Designing a minibinder against an actinomycete glutaredoxin

The target is a glutaredoxin from Actinomycetes.

Target sequence: MSPIFRRTDRRTEKKAPQDRLVTLIGKPGCHLCDDARAVIERVCGELGATWEEKDITQDEELYRKYWEQIPVVLVDGAQHDFWRVAEDRLRRALTD

Starting minibinder: SEEEREKIVEEMHKEMEPIYEALEAIKAAQKAAGSPDALTDDDIKRIMEKFYKQARERVRRKVREELRAAQ

This is the structural model for those sequences.
């Protein structure tokens, strides 16, 4: 492989944004959940990342874990933020 | 109860929103001034977690007292 086409390999297991998953944990009627959703839709739309939403009223384990902190945002299953998601923080988490 | 939990979440959001807005404004002002010590998003997260822990105890007590007084 020529140096021009060599991938930069620094022993990182970085995923492309298209392969990342953002999870919003919230519930219906939650105003801050709506605000977080807007940020996630915008950032994921820009980067091509996938996002999903989970409803704590439909899952007793999620409810017990998160009811007091909703909205909670996960990136690839790891907790990234709660209540508010900063657009720049989320974008950085998805591109690092 | 469900009523208690909903009141706790609502009151927590009221308590924490202005704090987040103030921290974001401070960060923006520091960045505009070119400060090398500007708040980072990680700093804001840590500060928000601290305020959350402090507010949680206060809010739970307030809601419980209000519900007890309504009896």
């Amino acid at each position: 492989m020529s140096p021009i086409f060599r991938r930069t390999d620094r022993r990182t297991e970085k995923k492309a944004p298209q392969d990342r998953l953002v999870t919003l944990i919230g519930k219906p009627g939650c105003h801050l959940c709506d605000d977080a959703r807007a940020v996630i839709e915008r950032v994921c739309g820009e980067l091509g990342a996938t996002w999903e939403e989970k409803d704590i009223t439909q899952d007793e384990e999620l409810y017990r874990k998160y009811w007091e902190q909703i909205p909670v945002v996960l990136v690839d299953g790891a907790q990234h933020d709660f209540w508010r998601v900063a657009e720049d923080r989320l974008r950085r988490a998805l591109t690092d | 109860s469900e009523e208690e939990r909903e009141k706790i979440v609502e009151e927590m959001h009221k308590e924490m929103e202005p704090i987040y807005e103030a921290l974001e404004a401070i960060k923006a002002a520091q960045k505009a001034a070119g400060s090398p010590d500007a708040l980072t998003d990680d700093d804001i997260k840590r500060i928000m977690e601290k305020f959350y822990k402090q507010a949680r105890e206060r809010v739970r007590r307030k809601v419980r007292e209000e519900l007890r007084a309504a009896q």

Every structure and every change in binding described here comes from computational prediction, not from experiment.

We begin with M16R+Y52M in the binder, and predicted binding is reduced relative to the starting design, which stays our template, the best design so far. In the template, M16 on the first helix rests against the target's W83, while Y52 on the second touches the target's Q69, F82 and W83. The variant cannot be placed with confidence, but putting a charge beside this aromatic patch and taking a ring away could each be costly.

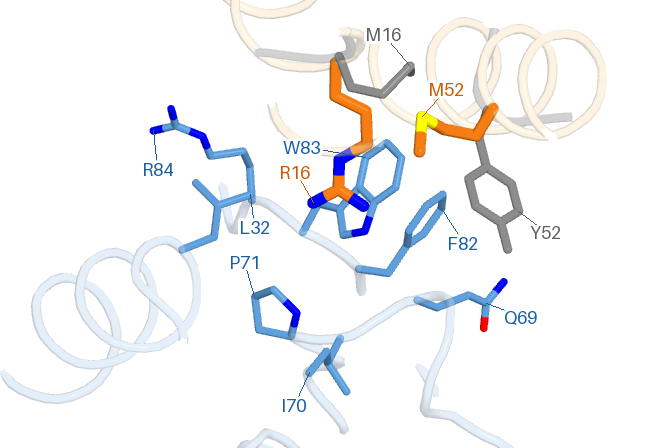
Y52M and M16R, laid onto the earlier pose near the target's Q69, F82, W83 and R84, with old side chains in gray, new ones in orange and target residues in blue. Dashes in these pictures mark polar contacts in a single prediction; the description keeps to bonds found in a majority of the models.

The next step, R5Y+Y20F, also ranks lower. The binder's R5 hydrogen-bonds to the target's Y63 and lies against both that ring and W67, and the binder's Y20 leans on the target's R84. The variant's pose is uncertain, so we cannot say which contacts suffer.

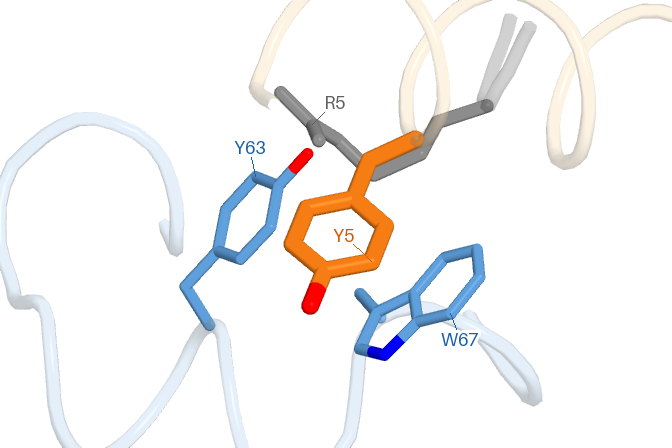
R5Y beside the target's Y63 and W67.

With I8W+R60L, predicted binding is essentially unchanged. The tryptophan keeps the isoleucine's contact with the target's W67 and reaches E68 too, while the leucine gives up the salt bridge that the binder's R60 made to E68. Either the effects offset each other or neither matters much, and we keep the template.

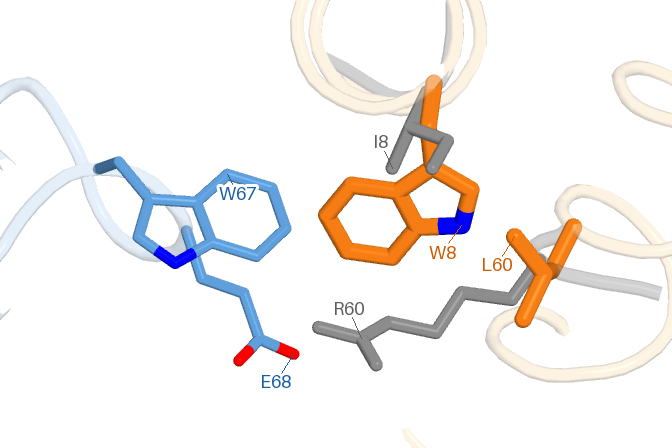
I8W and R60L with the target's W67 and E68.

E24N+D42G is predicted to be damaging. The binder's E24 has no lasting contact with the target, but its D42 forms a salt bridge with the target's R89. Glycine cannot make that bridge and tends to loosen a helix, a plausible explanation, although no reliable pose is available to check it.

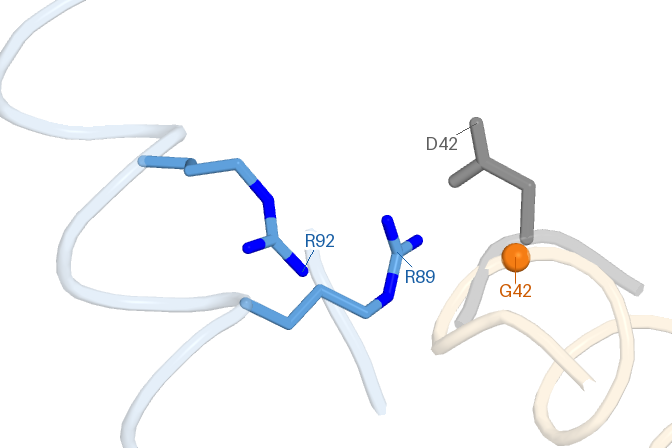
D42G near the target's R89 and R92.

H13F+D41E is predicted to destabilize the complex. The binder's H13 sits against the target's L32 and W83 and hydrogen-bonds to the backbone of I70, which a phenylalanine side chain cannot do. The binder's D41 touches the target's R89 near the like-charged D88, and glutamate retains that charge. Where the new side chains settle is unclear.

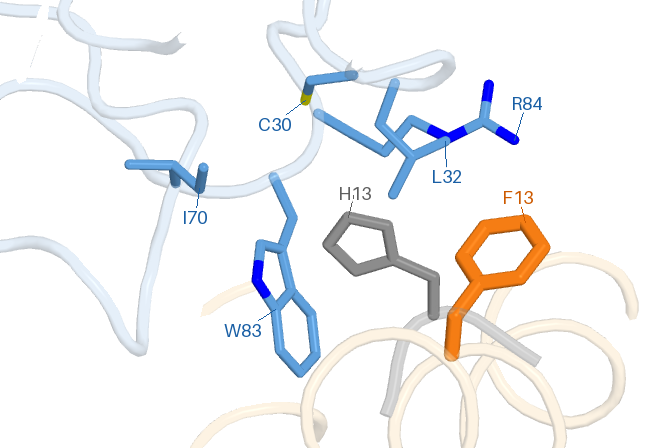
H13F, laid onto the earlier pose, among the target's L32, I70 and W83.

E17M+D42E is predicted to be tolerated, with no real gain, so the template stands. Methionine trades the salt bridge to the target's R84 for contact with L32, W83 and R84, and the binder's E21 takes over the bridge. At binder position 42, glutamate pairs with the target's R89 as aspartate did. Both charge pairings survive in some form, which may explain the even result.

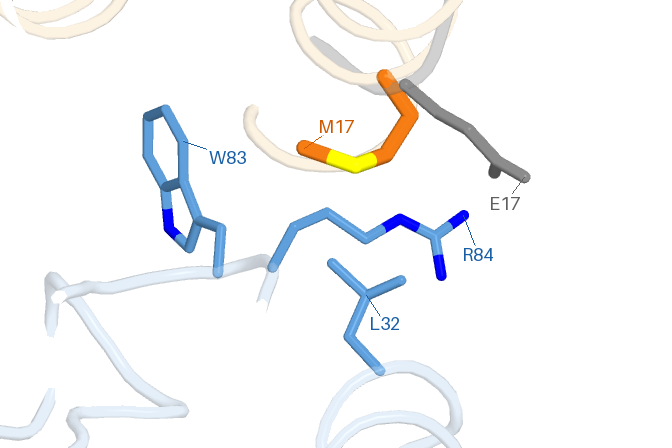
E17M with the target's L32, W83 and R84.

Now we try R5E+E24S, and predicted binding is greatly improved. Like the arginine before it, the binder's E5 hydrogen-bonds to the target's Y63 and lies against Y63 and W67. Position 24 stays out of steady contact. Elsewhere, the binder's R60 gains contact with the target's W67, and its K45 exchanges a hydrogen bond to the target's H80 backbone for contact with D81. These modest shifts do not explain so large a gain, nor separate the two replacements. Both enter the new template.

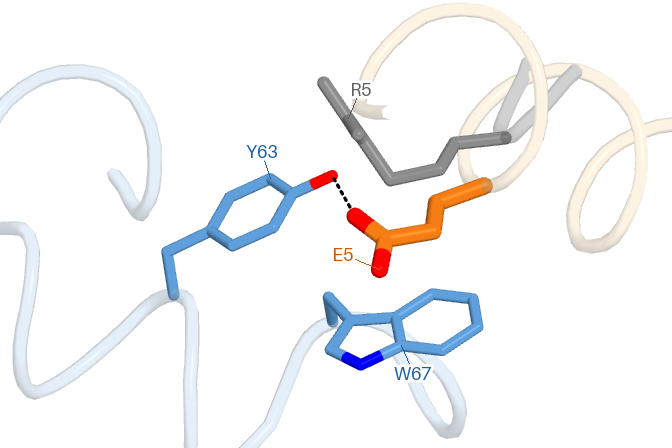
R5E beside the target's Y63 and W67.

Against this template, D42E+R60Q ranks lower. The binder's D42 now bridges to both R89 and R92 of the target, whereas glutamate pairs only with R89. Glutamine at binder position 60 turns the salt bridge with the target's E68 into a hydrogen bond and leaves W67. D42E and the loss of R60 were each tolerated in other pairings, so their cost may depend on context.

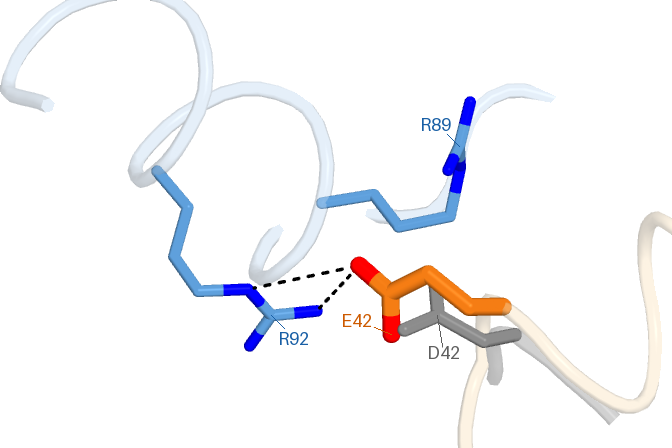
D42E with the target's R89 and R92.

For E5K+Y20D, predicted binding is sharply reduced. Lysine still lies along the target's Y63 and W67, but the hydrogen bond to Y63 is gone. Aspartate at binder position 20 gains a salt bridge to the target's R84 at the price of an aromatic ring, and the binder's M12 loses touch with the target's W83. A new salt bridge evidently does not guarantee a better prediction.

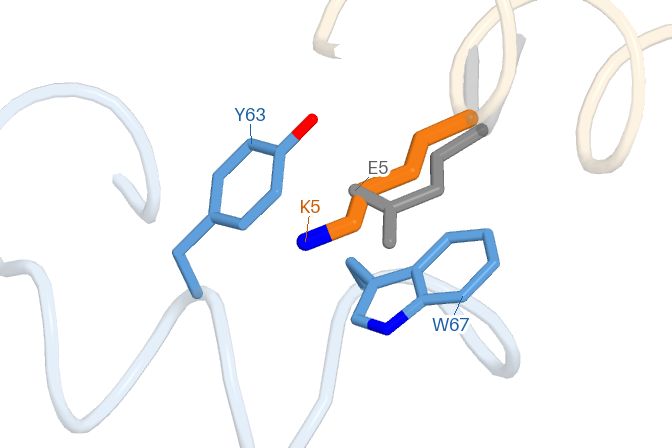
E5K against the target's Y63 and W67.

E5R+M48L likewise ranks far lower. Arginine returns to binder position 5, this time without the hydrogen bond to the target's Y63. The binder's M48 only grazed the target's W83, and leucine makes no lasting contact. The binder's H13 also loses its bond to the target's I70 backbone. The missing hydrogen bonds may contribute, but we cannot apportion the loss.

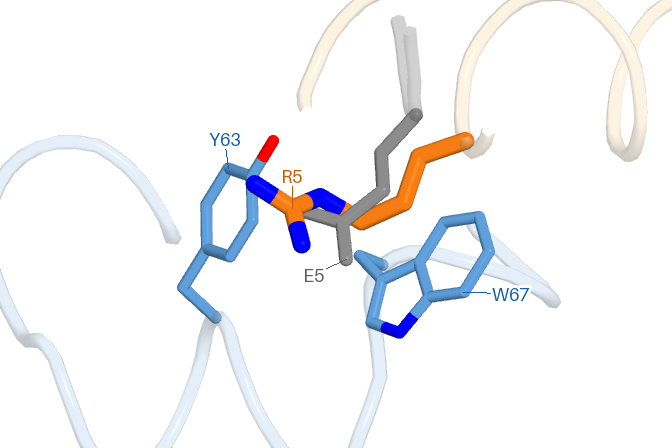
E5R next to the target's Y63 and W67.

Y52F+R56H is predicted to destabilize the complex strongly. In the template, the binder's Y52 hydrogen-bonds to the target's E68, and its R56 forms a salt bridge with the same glutamate. Phenylalanine, lacking the hydroxyl, touches the target's E68, Q69 and F82 but no longer W83, and histidine offers a hydrogen bond in place of the bridge. Weakening both links to one carboxylate is a likely cause.

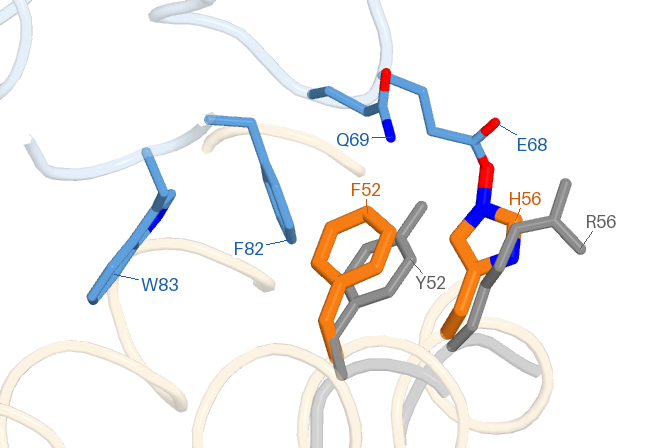
Y52F and R56H with the target's E68, Q69, F82 and W83.

The pair E5F+M16P is predicted to be very damaging, and no trustworthy pose emerges. Phenylalanine cannot reproduce the glutamate's hydrogen bond to the target's Y63. Proline replaces a methionine that covers part of the target's W83, and it may well kink the binder's first helix.

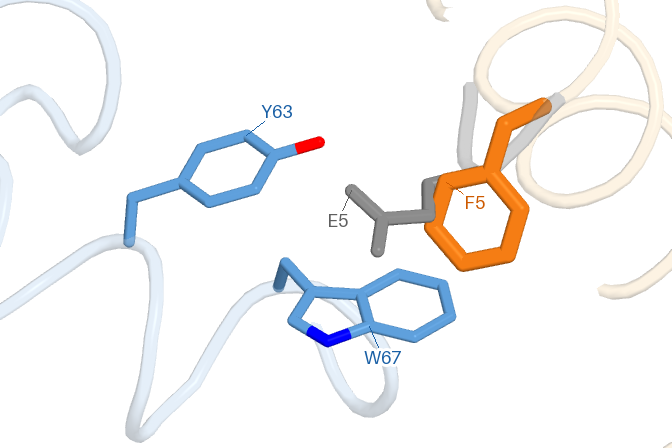
E5F, laid onto the earlier pose, by the target's Y63 and W67.

With D42S+Y52F, predicted binding is reduced. Serine makes a hydrogen bond to the target's R89 where aspartate had salt bridges to R89 and R92. Phenylalanine again loses the hydrogen bond to the target's E68 and the contact with W83. Both variants carrying Y52F rank lower, which suggests that the hydroxyl is useful, though neither isolates it.

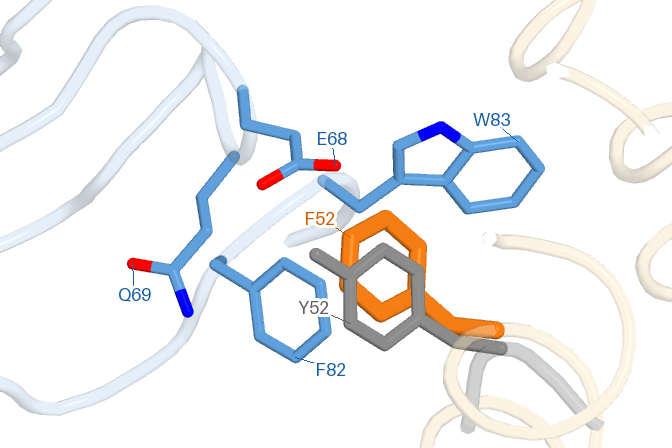
Y52F among the target's E68, Q69, F82 and W83.

E5R+M12F leaves predicted binding about unchanged, and the template is retained. Arginine again lacks the hydrogen bond to the target's Y63. Phenylalanine at binder position 12 touches the target's E68 instead of W83, while the binder's Y20 and M48 gain contact with W83. Since E5R ranked far lower alongside M48L, either this rearrangement compensates or the glutamate matters less than it seemed.

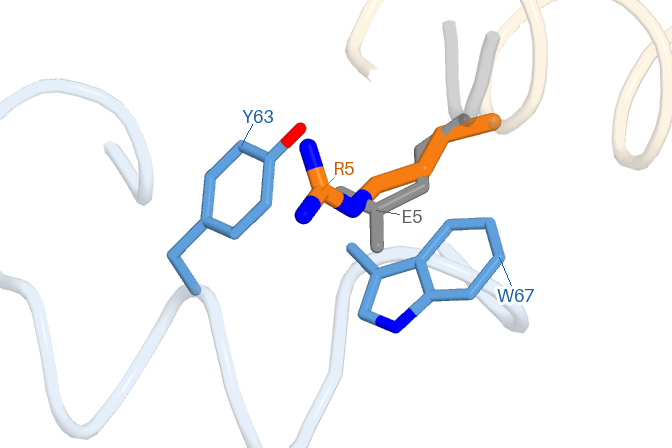
E5R alongside the target's Y63 and W67.

Next comes V9A+Y20F, which ranks lower. The binder's V9 fits against the target's W67 and E68, whereas the smaller alanine only brushes W67. Phenylalanine preserves the tyrosine's contact with the target's R84. Lost packing at position 9 is the visible change, but this is the second lower-ranking variant with Y20F, so that replacement may also count.

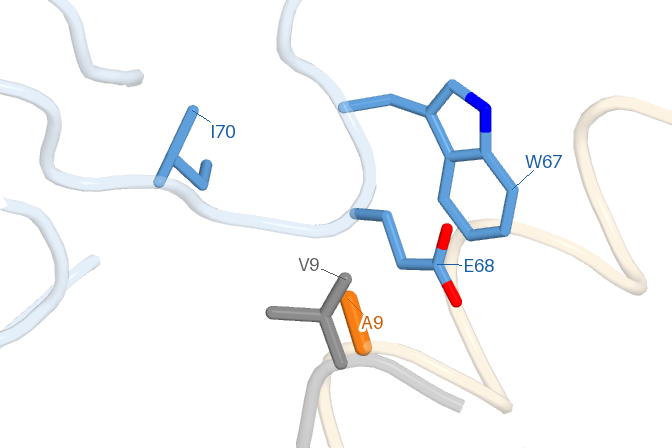
V9A near the target's W67, E68 and I70.

Predicted binding is also reduced by E17A+E49K. In this template the binder's E17 scarcely reaches the target's R84, and alanine is much the same. Lysine at binder position 49 touches the target's F82 as glutamate did, but the binder's Y52 loses that ring. This lost contact may matter, as may removing negative charge from a binder that faces several arginines.

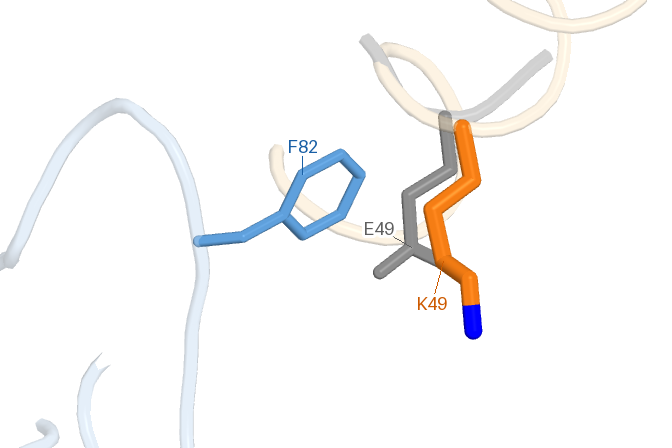
E49K beside the target's F82.

V9L+R56K is predicted to be damaging. Leucine reaches the target's I70 but gives up the valine's contacts with W67 and E68. Lysine keeps the salt bridge to the target's E68, while the binder's R60 slips off W67. Even conservative replacements can shift the fit, and thinner coverage of W67 is one possible cost here.

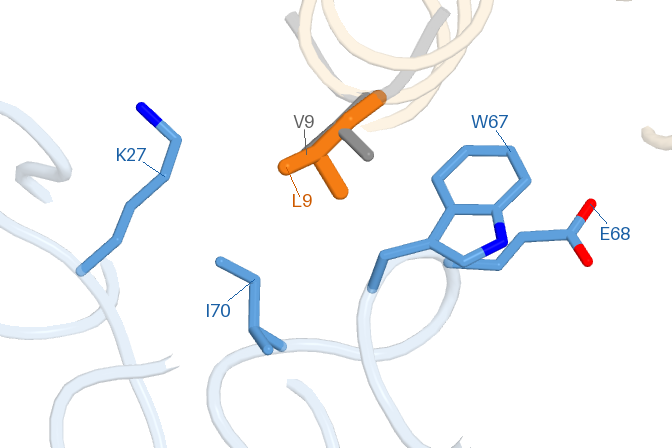
V9L with the target's W67, E68 and I70.

V9Y+H13Q is predicted to be advantageous. Tyrosine lies against the target's E68 and I70 and hydrogen-bonds to the I70 backbone, taking over a role of the binder's H13. Glutamine touches the target's W83 and hydrogen-bonds to it. Position 9 leaves the target's W67 here too, so losing that contact need not be decisive. Unlike alanine or leucine, tyrosine combines reach with a polar tip, which may suit this loop, although the gain belongs to the pair. Both replacements join the template.

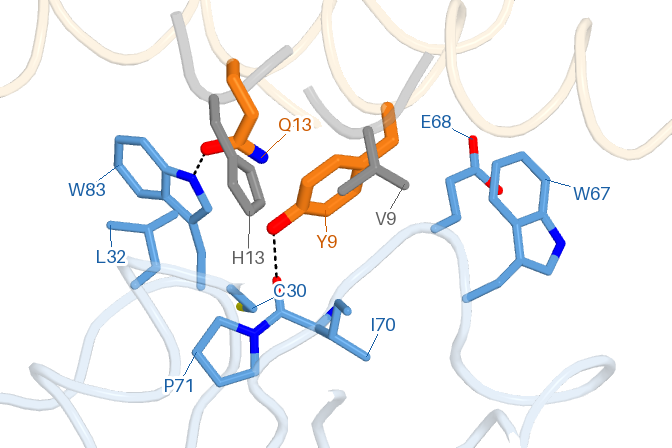
V9Y and H13Q with the target's L32, W67, E68, I70 and W83.

With K45H+E49Y, predicted binding is improved. The binder's K45 had a salt bridge to the target's D81, and histidine hydrogen-bonds to it instead, keeps contact with R89 and adds F82. Tyrosine at binder position 49 stays against the target's F82 and removes a negative charge that sat close to D81. The binder's M48 also meets F82, though its Q13 lets go of the target's W83. Fuller packing around F82 and less repulsion plausibly explain the gain, and both replacements are kept.

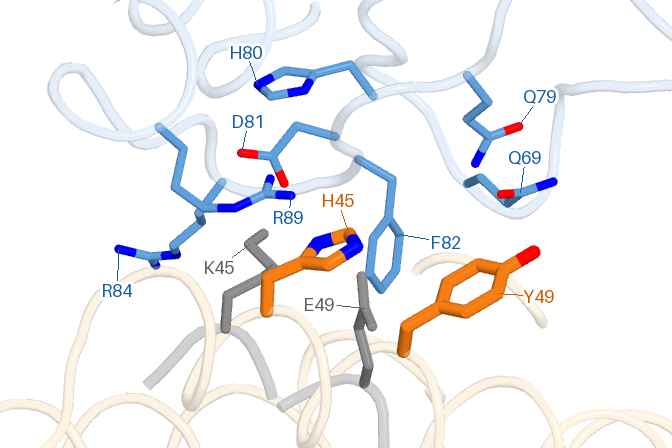
K45H and E49Y with the target's D81, F82 and R89.

This template is the best design overall. It carries R5E+V9Y+H13Q+E24S+K45H+E49Y, has a confidently modelled interface and ranks far higher than the start in predicted binding.

Final minibinder: SEEEEEKIYEEMQKEMEPIYEALSAIKAAQKAAGSPDALTDDDIHRIMYKFYKQARERVRRKVREELRAAQ

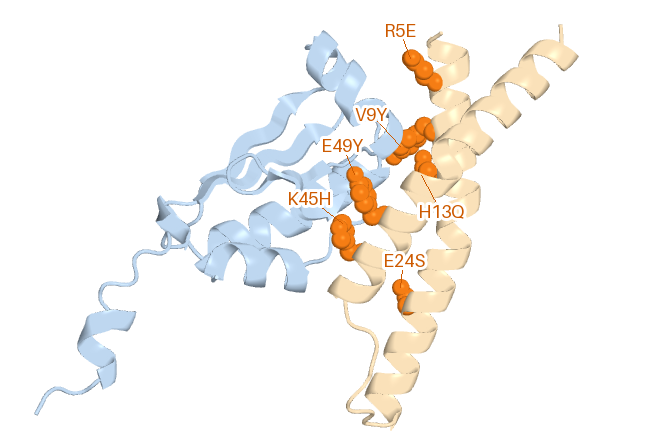
The final complex, with the target in pale blue, the binder in pale orange and the side chains that differ from the start as orange spheres.

So what does this target want from a binder? Because the replacements came in pairs, the preferences at single positions are inferences. Along the binder's first helix, the predictions favor a side chain at position 5 that lies against the target's Y63 and W67 and hydrogen-bonds to Y63. Glutamate does this in the best design, though arginine is tolerated alongside M12F. They favor a hydrophobic residue at position 8 against the target's W67, and tyrosine at 9 to reach the target's I70 backbone. The binder's M16 and Y20 cover the target's F82, W83 and R84, while its E17 pairs with R84. Its Q13 and S24 arrived with gains but make no steady contact in the final model.

Along the binder's second helix, the predictions favor an acid at position 42, preferably aspartate, facing the target's R89 and R92. They favor the binder's H45, M48, Y49 and Y52 gathered around the target's F82, with the histidine also bonding to D81, and arginines at binder positions 56 and 60 facing the target's E68.

The changes to avoid, judging from the lower-ranking pairs, are proline or arginine at binder position 16, small uncharged residues at 42, alanine or leucine at 9, lysine at 49, replacing the tyrosine at 20 or 52, and weakening several links to the target's E68 at once. Overall, the predictions favor close packing over the target's aromatic side chains, supported by hydrogen bonds and complementary charges around them.